User: The target is a DUF192 domain-containing protein from Burkholderiaceae, and the binder is an antibody Fv.

Target: MRFACLKVEGRDAGISVSITQTVRERMRGLLGRDSLPAGEALLLERCGSVHTFGMRFEIDVLFLDRRERVVAIHHDVRKHRVLFNLRAVHTLEMPAGAARARGLAVGDCLVFEAAS

Starting design: VH: QVQLQQSGPRLVRPSQTLSLTCAISGDSISSLGRIWSWIRQSPSRGLEWLGRTFYLNYWTNYYAVSVKSRITVNPDTSRNQFTLQLNSVTPEDTALYYCARADAVDGRGPGFDYWGQGTLVTVSS VL: QSALTQPASVSGSPGQSITISCTGTSSDVEDLDDVSWYQQHPDKAPKVLLYDVSERASGVSSRFSGSKSGNTASLTISGLQAEDQADYHCSSWANDDTWVFGGGTKLTVL

Folding the sequences together gives this model.
């Protein structure tokens, strides 16, 4: 896992992002967790699909293209679902409601700025 | 047109392994959002889900607690089919066995939209 | 022990509306956000009617509708017809990621 701060259209979104680096991390995702705290998110790099089997809570799912622009937003994704997007290169998972609370929209340009 | 065609023996002796096959036409076992399950039906327990497999970058399997120690569901991509193996059967495993597809594409909650024809399996000496 | 409870039988006359309930009976099936409903005629495999509580499967008549309130999901069949005589099953995911079915309801059309 590596860590970054999310910027949306150049502004700090106040969100700490964990970024998967291995196939095993991408496969695990948020499995085994009871929640995803407010102000946290998970980025699945080179991953255009997600499932919520084994999840214990709802999430928001954002699909991103190669340039990290939002191409789709799925709010309040329930357990036991499969989502994918053919334009997507990356997937961002957030607590349910977080995308709306931060005013995230399709077309927004996201930047994942490394914490150093 | 999606069809699920079952095959396998109808009589199995106690302590042996029950093996059934579900052949898929009109769809691929590795299609995204397709969940492949075995379900059985008996007068005493009604419909009982036994386990599933599906593919999303890798195969994931999950089994009902009641049979977890005895069951295996195996995908076979080369033949576009999946199998049920239930070890150490007893007469209480006598039931009508179905394979079924659930479709969870586009964030839709899964529902079993295609079923095999059913195989009545009797476990008896 | 079924985690979903259905009435054993219901009956109605042609043209009436009837409702079949499906109630979560354990903490393992509290949400009922993913309830699906199946119709099963004698000697046939089940056929999906609804998924996600209220979404009709392709080709299913608008006479079939679904809802939920609290820990109870409901299937309503309006304009009851003779061919609606069948067994009806609800199902849902349990919290432990197992799929569970209700005990089934036999609908008799008088």
């Amino acid at each position: 896992m590596r860590f970054a701060c999310l910027k949306v259209e150049g502004r700090d979104a106040g969100i700490s992002v964990s970024i998967t680096q291995t196939v095993r991390e991408r496969m695990r995702g948020l499995l085994g967790r009871d929640s995803l705290p407010a102000g946290e998110a998970l980025l699945l790099e080179r991953c255009g699909s997600v499932h919520t089997f084994g999840m214990r809570f709802e999430i928001d799912v954002l699909f991103l293209d190669r340039r990290e622009r939002v191409v789709a937003i799925h709010h309040d994704v329930r357990k036991h679902r499969v989502l994918f997007n053919l334009r997507a290169v990356h997937t961002l998972e957030m607590p349910a409601g977080a995308a709306r609370a931060r005013g995230l929209a399709v077309g927004d340009c996201l930047v994942f700025e490394a914490a150093s | 047109q999606v069809q699920l065609q079952q095959s396998g023996p109808r009589l199995v002796r106690p302590s042996q392994t029950l093996s059934l096959t579900c052949a898929i036409s009109g769809d691929s076992i590795s299609s995204l959002g397709r969940i492949w399950s075995w379900i059985r039906q008996s007068p005493s327990r009604g419909l009982e889900w036994l386990g599933r497999t599906f593919y999303l970058n890798y195969w994931t399997n999950y089994y009902a607690v009641s049979v977890k120690s005895r069951i295996t569901v195996n995908p076979d991509t080369s033949r576009n089919q999946f199998t049920l193996q239930l070890n150490s059967v007893t007469p209480e495993d006598t039931a009508l066995y179905y394979c079924a597809r659930a479709d969870a594409v586009d964030g839709r909650g899964p529902g079993f939209d295609y079923w095999g024809q059913g195989t009545l399996v009797t476990v008896s000496s | 022990q079924s985690a979903l409870t259905q009435p054993a039988s219901v009956s109605g006359s042609p043209g009436q509306s009837i409702t079949i309930s499906c109630t979560g009976t354990s903490s393992d099936v509290e949400d009922l956000d993913d309830v699906s409903w199946y119709q099963q005629h004698p000697d046939k495999a089940p056929k999906v009617l609804l998924y996600d509580v209220s979404e009709r499967a392709s080709g299913v008549s608008s006479r079939f509708s679904g809802s939920k309130s609290g820990n109870t999901a409901s299937l309503t069949i309006s304009g009851l017809q003779a061919e609606d005589q069948a067994d009806y099953h609800c199902s849902s995911w349990a919290n432990d990621d197992t799929w569970v079915f209700g005990g089934g309801t036999k609908l008799t059309v008088l």

How does this design sit on the target?

Expert: Heavy-chain A104, D106 and G107 in CDR-H3 form backbone hydrogen bonds with V82 on a target strand. CDR-H2 covers target M27, S49, V50, H51 and F53, while the light chain meets target loop residues F53, G54, R78, H80 and R81. Numbering is sequential along each chain. Every structure and binding effect here is computed, not measured.

User: What do heavy-chain L32E and R108E do in the first trial?

Expert: Computed binding goes down against the starting design, which remains the parent, meaning the best design so far. In CDR-H1, L32 rests on target F84, while R108 in CDR-H3 grazes target H80 and R81. The variant cannot be placed reliably, so its contacts are unknown.

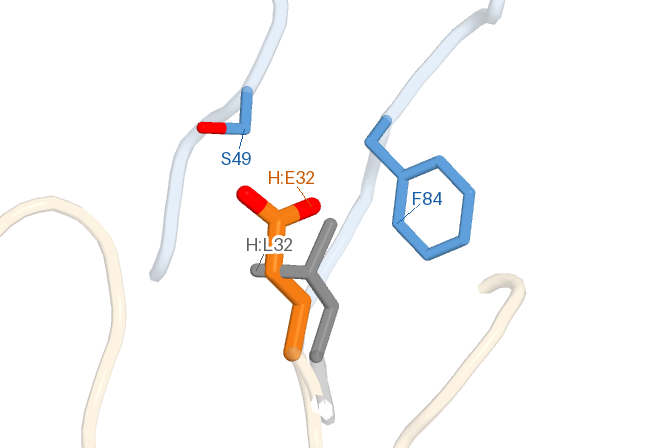
Heavy-chain L32E near target S49 and F84, with the old side chain gray, the new one orange and target residues blue. These views use one predicted model apiece and draw its polar contacts as dashes; the text counts only contacts that most of the models share.

User: And heavy-chain G33K with F54I?

Expert: The pair scores below the parent. G33 in CDR-H1 only brushes target V82, and F54 in CDR-H2 lies against target H51 and F53. No dependable pose emerges afterward, so crowding by lysine and lost aromatic packing are only possibilities.

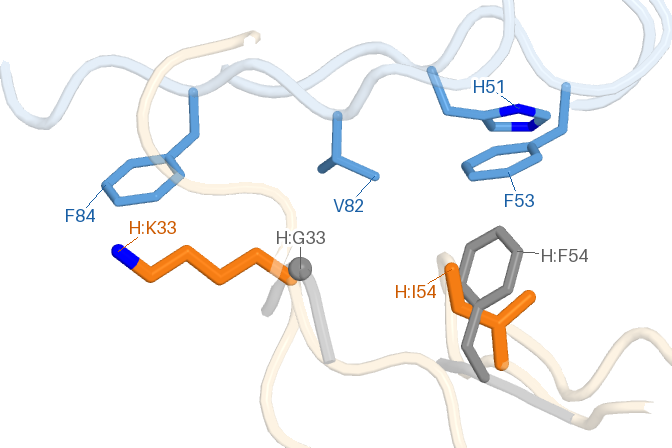
Heavy-chain F54I and G33K with target H51, F53, V82 and F84.

User: What about heavy-chain F54Q with light-chain D97E?

Expert: Predicted affinity rises sharply, and this becomes the parent. Q54 keeps the contact with target F53 but gives up H51. In CDR-L3, E97 retains hydrogen bonds to target H80 and the G54 backbone, and now also leans on H80, perhaps through its longer reach. Heavy-chain L32, L56 and N57 gain contacts with target V82, F53 and M27, respectively, although L56 leaves target V50 and heavy-chain Y58 loses its hydrogen bond to M27. Neither substitution can take sole credit.

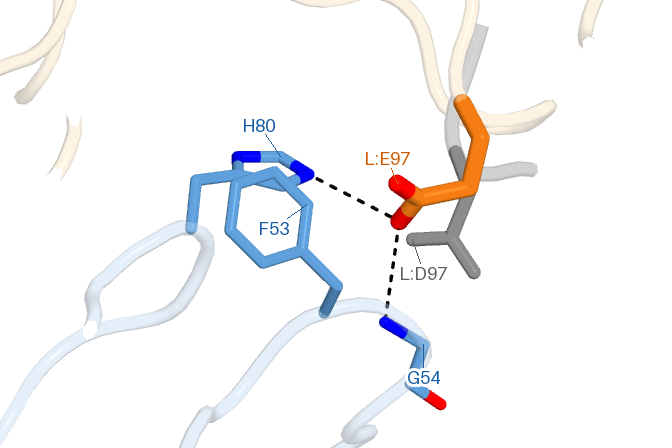
Light-chain D97E with target F53, G54 and H80.

User: How does heavy-chain A104D fare?

Expert: It is predicted to weaken binding greatly. A104 fits against target F53 and R81 and pairs backbone to backbone with V82. Aspartate still touches R81 and hydrogen-bonds to the V82 backbone, but loses F53. A carboxylate probably suits this partly hydrophobic spot poorly.

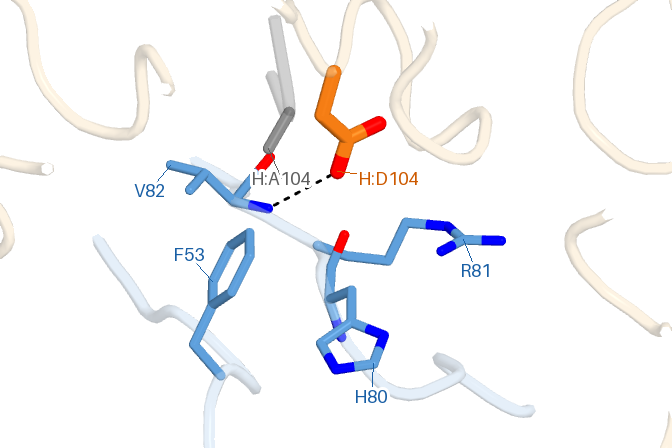
Heavy-chain A104D with target F53, H80, R81 and V82.

User: What happens with heavy-chain R34S and light-chain N95D?

Expert: Computed binding goes down. Position 34 in CDR-H1 has no lasting target contact before or after, and position 95 in CDR-L3 gains only a glancing one with target K79. Heavy-chain A104 adds packing on target V82, but light-chain W93 loses a hydrogen bond to target H80, so the cost may be indirect.

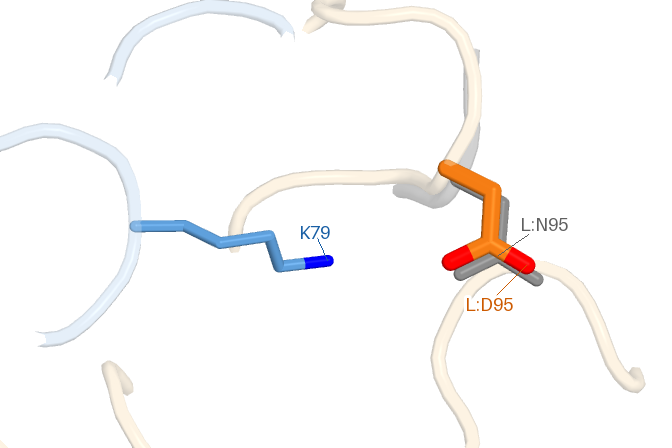
Light-chain N95D with target K79.

User: And heavy-chain N57D?

Expert: Predicted affinity is essentially unchanged, so the parent stays. Both side chains at this CDR-H2 position touch target M27, suggesting that their shared shape matters more than charge.

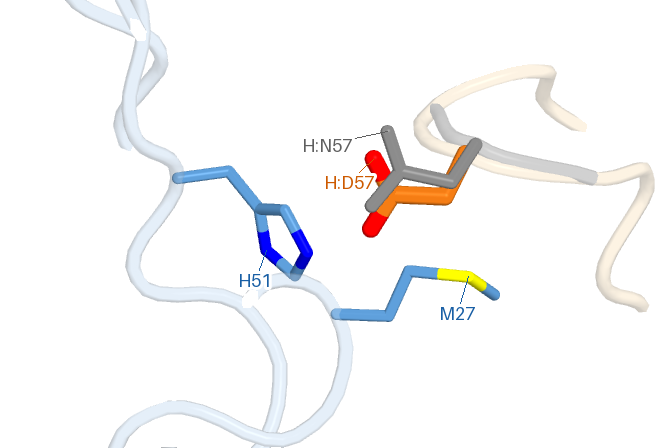
Heavy-chain N57D with target M27 and H51.

User: What does light-chain E97L do?

Expert: This substitution is predicted to weaken binding. Leucine cannot make glutamate's hydrogen bonds to target G54 and H80, and finds no stable contact instead. Neighboring light-chain D96 gains a salt bridge to target K79 and a backbone hydrogen bond to H80, apparently too little to compensate.

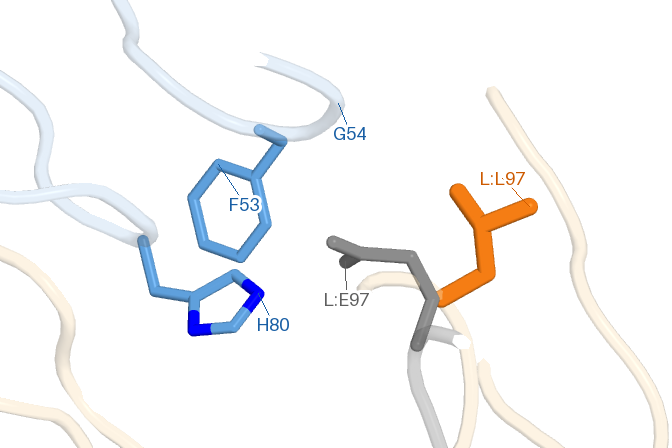
Light-chain E97L with target F53, G54 and H80.

User: How about heavy-chain L56F with D106L?

Expert: Computed binding goes up, and both substitutions carry forward. In CDR-H2, L56 touches target H51 and F53, whereas F56 spans the strand residues S49, V50, H51 and V82. Position 106 in CDR-H3 goes from skimming target V82 to no consistent contact. Elsewhere, heavy-chain A104 and light-chain E97 add packing on target V82 and G54, respectively, while heavy-chain N57 leaves M27. The ring's broader coverage is a plausible cause, though this trial does not isolate it.

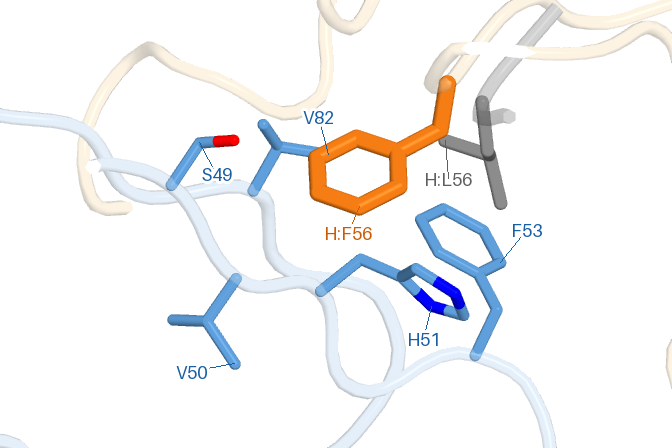
Heavy-chain L56F with target S49, V50, H51, F53 and V82.

User: What comes of heavy-chain F56R and Y58R?

Expert: Predicted affinity falls steeply. R56 touches target H51 and F53 but gives up S49, V50 and V82. Y58 lies on the target's helical M27, which R58 hardly reaches, although heavy-chain N57 regains that contact. Flexible, charged side chains seem poor replacements for these rings.

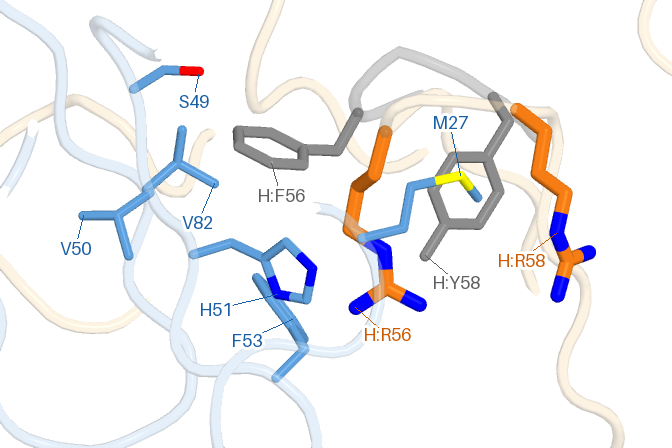
Heavy-chain F56R and Y58R with target M27, S49, V50, H51, F53 and V82.

User: And heavy-chain V105S?

Expert: It scores above the parent and replaces it. V105 in CDR-H3 presses on target V82 and F84, which serine only grazes, and heavy-chain L32 also loses V82. However, the heavy-chain G107 backbone gains a hydrogen bond to target R81. A smaller, polar residue may let the loop settle more favorably.

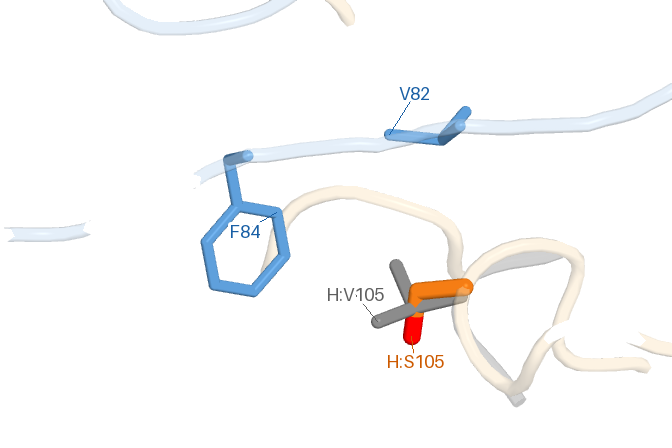
Heavy-chain V105S with target V82 and F84.

User: What is the effect of heavy-chain Q54L?

Expert: Predicted affinity falls. Both residues touch target F53, and light-chain E97 even adds packing on target H80, so the contacts do not explain the preference for glutamine.

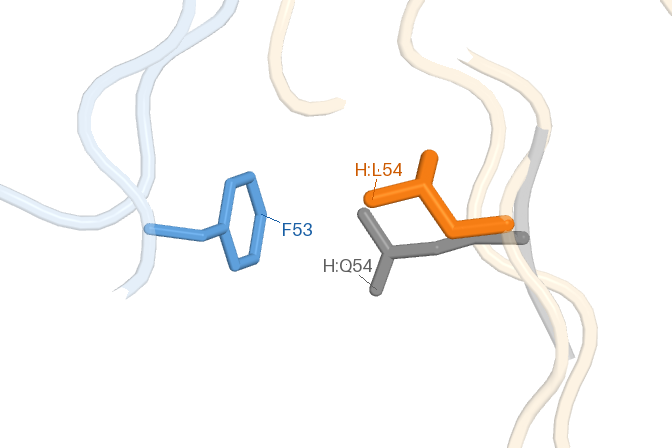
Heavy-chain Q54L with target F53.

User: How do heavy-chain A104W and light-chain W93N fare?

Expert: They score far below the parent. There, A104 sits against target F53, R81 and the V82 backbone, while W93 in CDR-L3 contacts target F53 and H80, also hydrogen-bonding to the latter. The variant has no trustworthy pose. Tryptophan may overfill the first site, and asparagine may underfill the second.

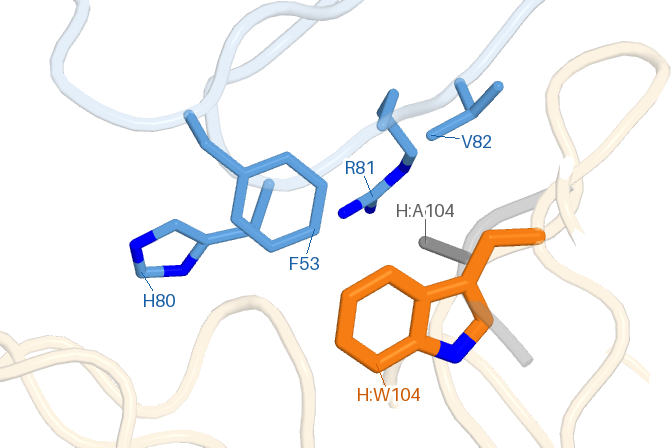
Heavy-chain A104W with target F53, H80, R81 and V82.

User: What about light-chain D52F together with E97L?

Expert: Computed binding goes down sharply. D52 in CDR-L2 forms salt bridges with target R78 and R81, whereas phenylalanine merely lies against them. L97 trades the hydrogen bonds to target G54 and H80 for contact with F53, and CDR-H3 contacts rearrange. E97L alone is already unfavorable in an earlier parent, and losing the charge pairing probably adds to the cost.

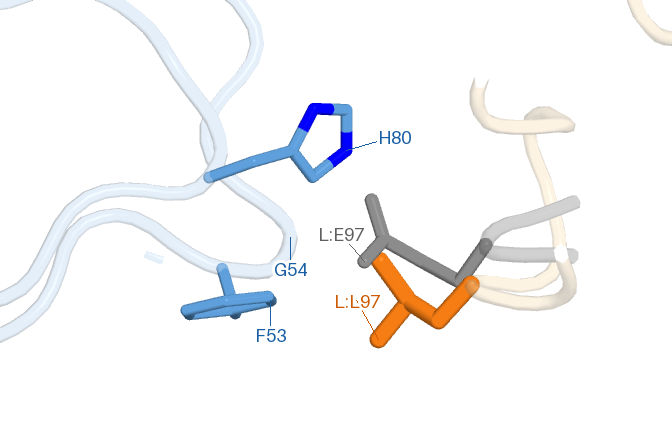
Light-chain E97L with target F53, G54 and H80.

User: And heavy-chain Q54M with F56N?

Expert: Together they are predicted to weaken binding. M54 keeps target F53 and adds V82. N56 hydrogen-bonds to target S49 and touches H51, but loses V50 and V82. Heavy-chain N57 and Y58 gain hydrogen bonds too. These polar contacts may not repay the lost ring, though methionine could also be responsible.

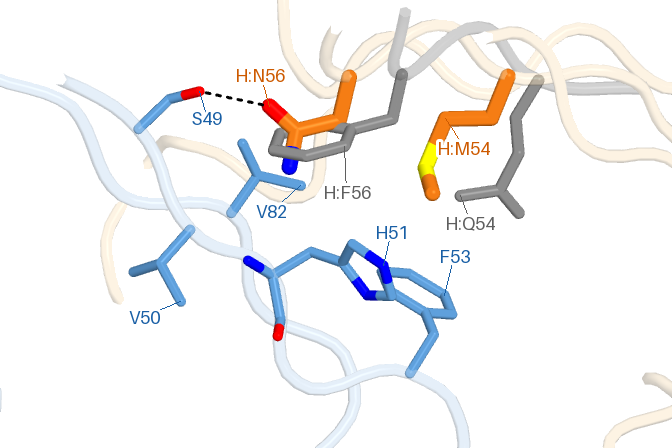
Heavy-chain F56N and Q54M with target S49, V50, H51, F53 and V82.

User: What do heavy-chain G33A and G109A do?

Expert: Predicted affinity falls by a large margin. A33 turns a faint contact with target V82 into packing, while position 109 in CDR-H3 goes from brushing target R81 to brushing both H80 and R81. Among other shifts, heavy-chain F56 moves from target S49 and V50 toward F53, and heavy-chain A104 loses R81. One or both glycines may allow a loop shape that alanine disturbs.

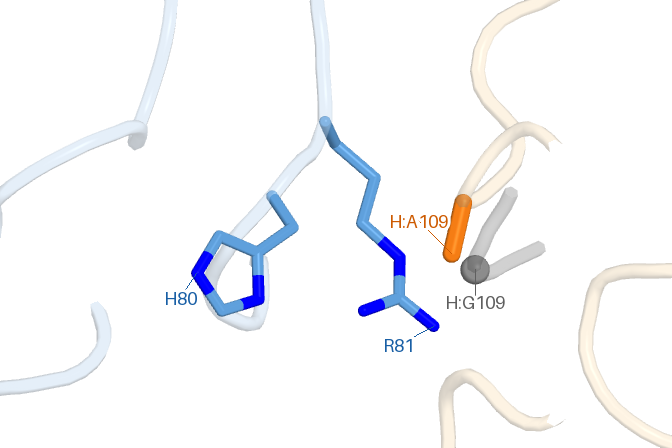
Heavy-chain G109A with target H80 and R81.

User: Which design is best overall?

Expert: The one with heavy-chain F54Q, L56F, V105S and D106L plus light-chain D97E, whose computed binding is far above that of the start. Its interface is predicted with confidence.

Final design: VH: QVQLQQSGPRLVRPSQTLSLTCAISGDSISSLGRIWSWIRQSPSRGLEWLGRTQYFNYWTNYYAVSVKSRITVNPDTSRNQFTLQLNSVTPEDTALYYCARADASLGRGPGFDYWGQGTLVTVSS VL: QSALTQPASVSGSPGQSITISCTGTSSDVEDLDDVSWYQQHPDKAPKVLLYDVSERASGVSSRFSGSKSGNTASLTISGLQAEDQADYHCSSWANDETWVFGGGTKLTVL

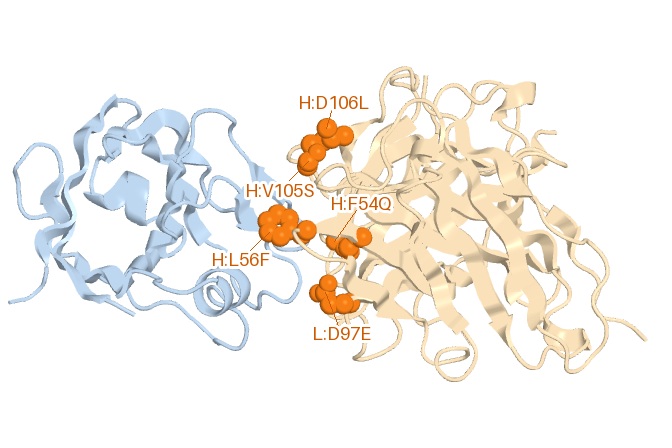
The whole final complex, with the target pale blue, the binder pale orange and side chains that differ from the start as orange spheres.

User: So what does this target want from a binder?

Expert: On the light chain, the predictions favor acidic D52 opposite target R78 and R81, aromatic W93 against target F53 and H80, and E97 hydrogen-bonding to target G54 and H80. On the heavy chain, they favor small A104 pairing with the target V82 backbone, glutamine over leucine at 54, and serine over valine at 105. Heavy-chain F56 and Y58 supply rings for the target strands and M27, while L32 and I35 cover target F84 and F53.

They disfavor aspartate at heavy-chain 104 and leucine at light-chain 97. Paired substitutions also argue, less directly, against replacing the interface rings with charged or small polar residues, removing the light-chain D52 charge, or enlarging heavy-chain G33 and G109.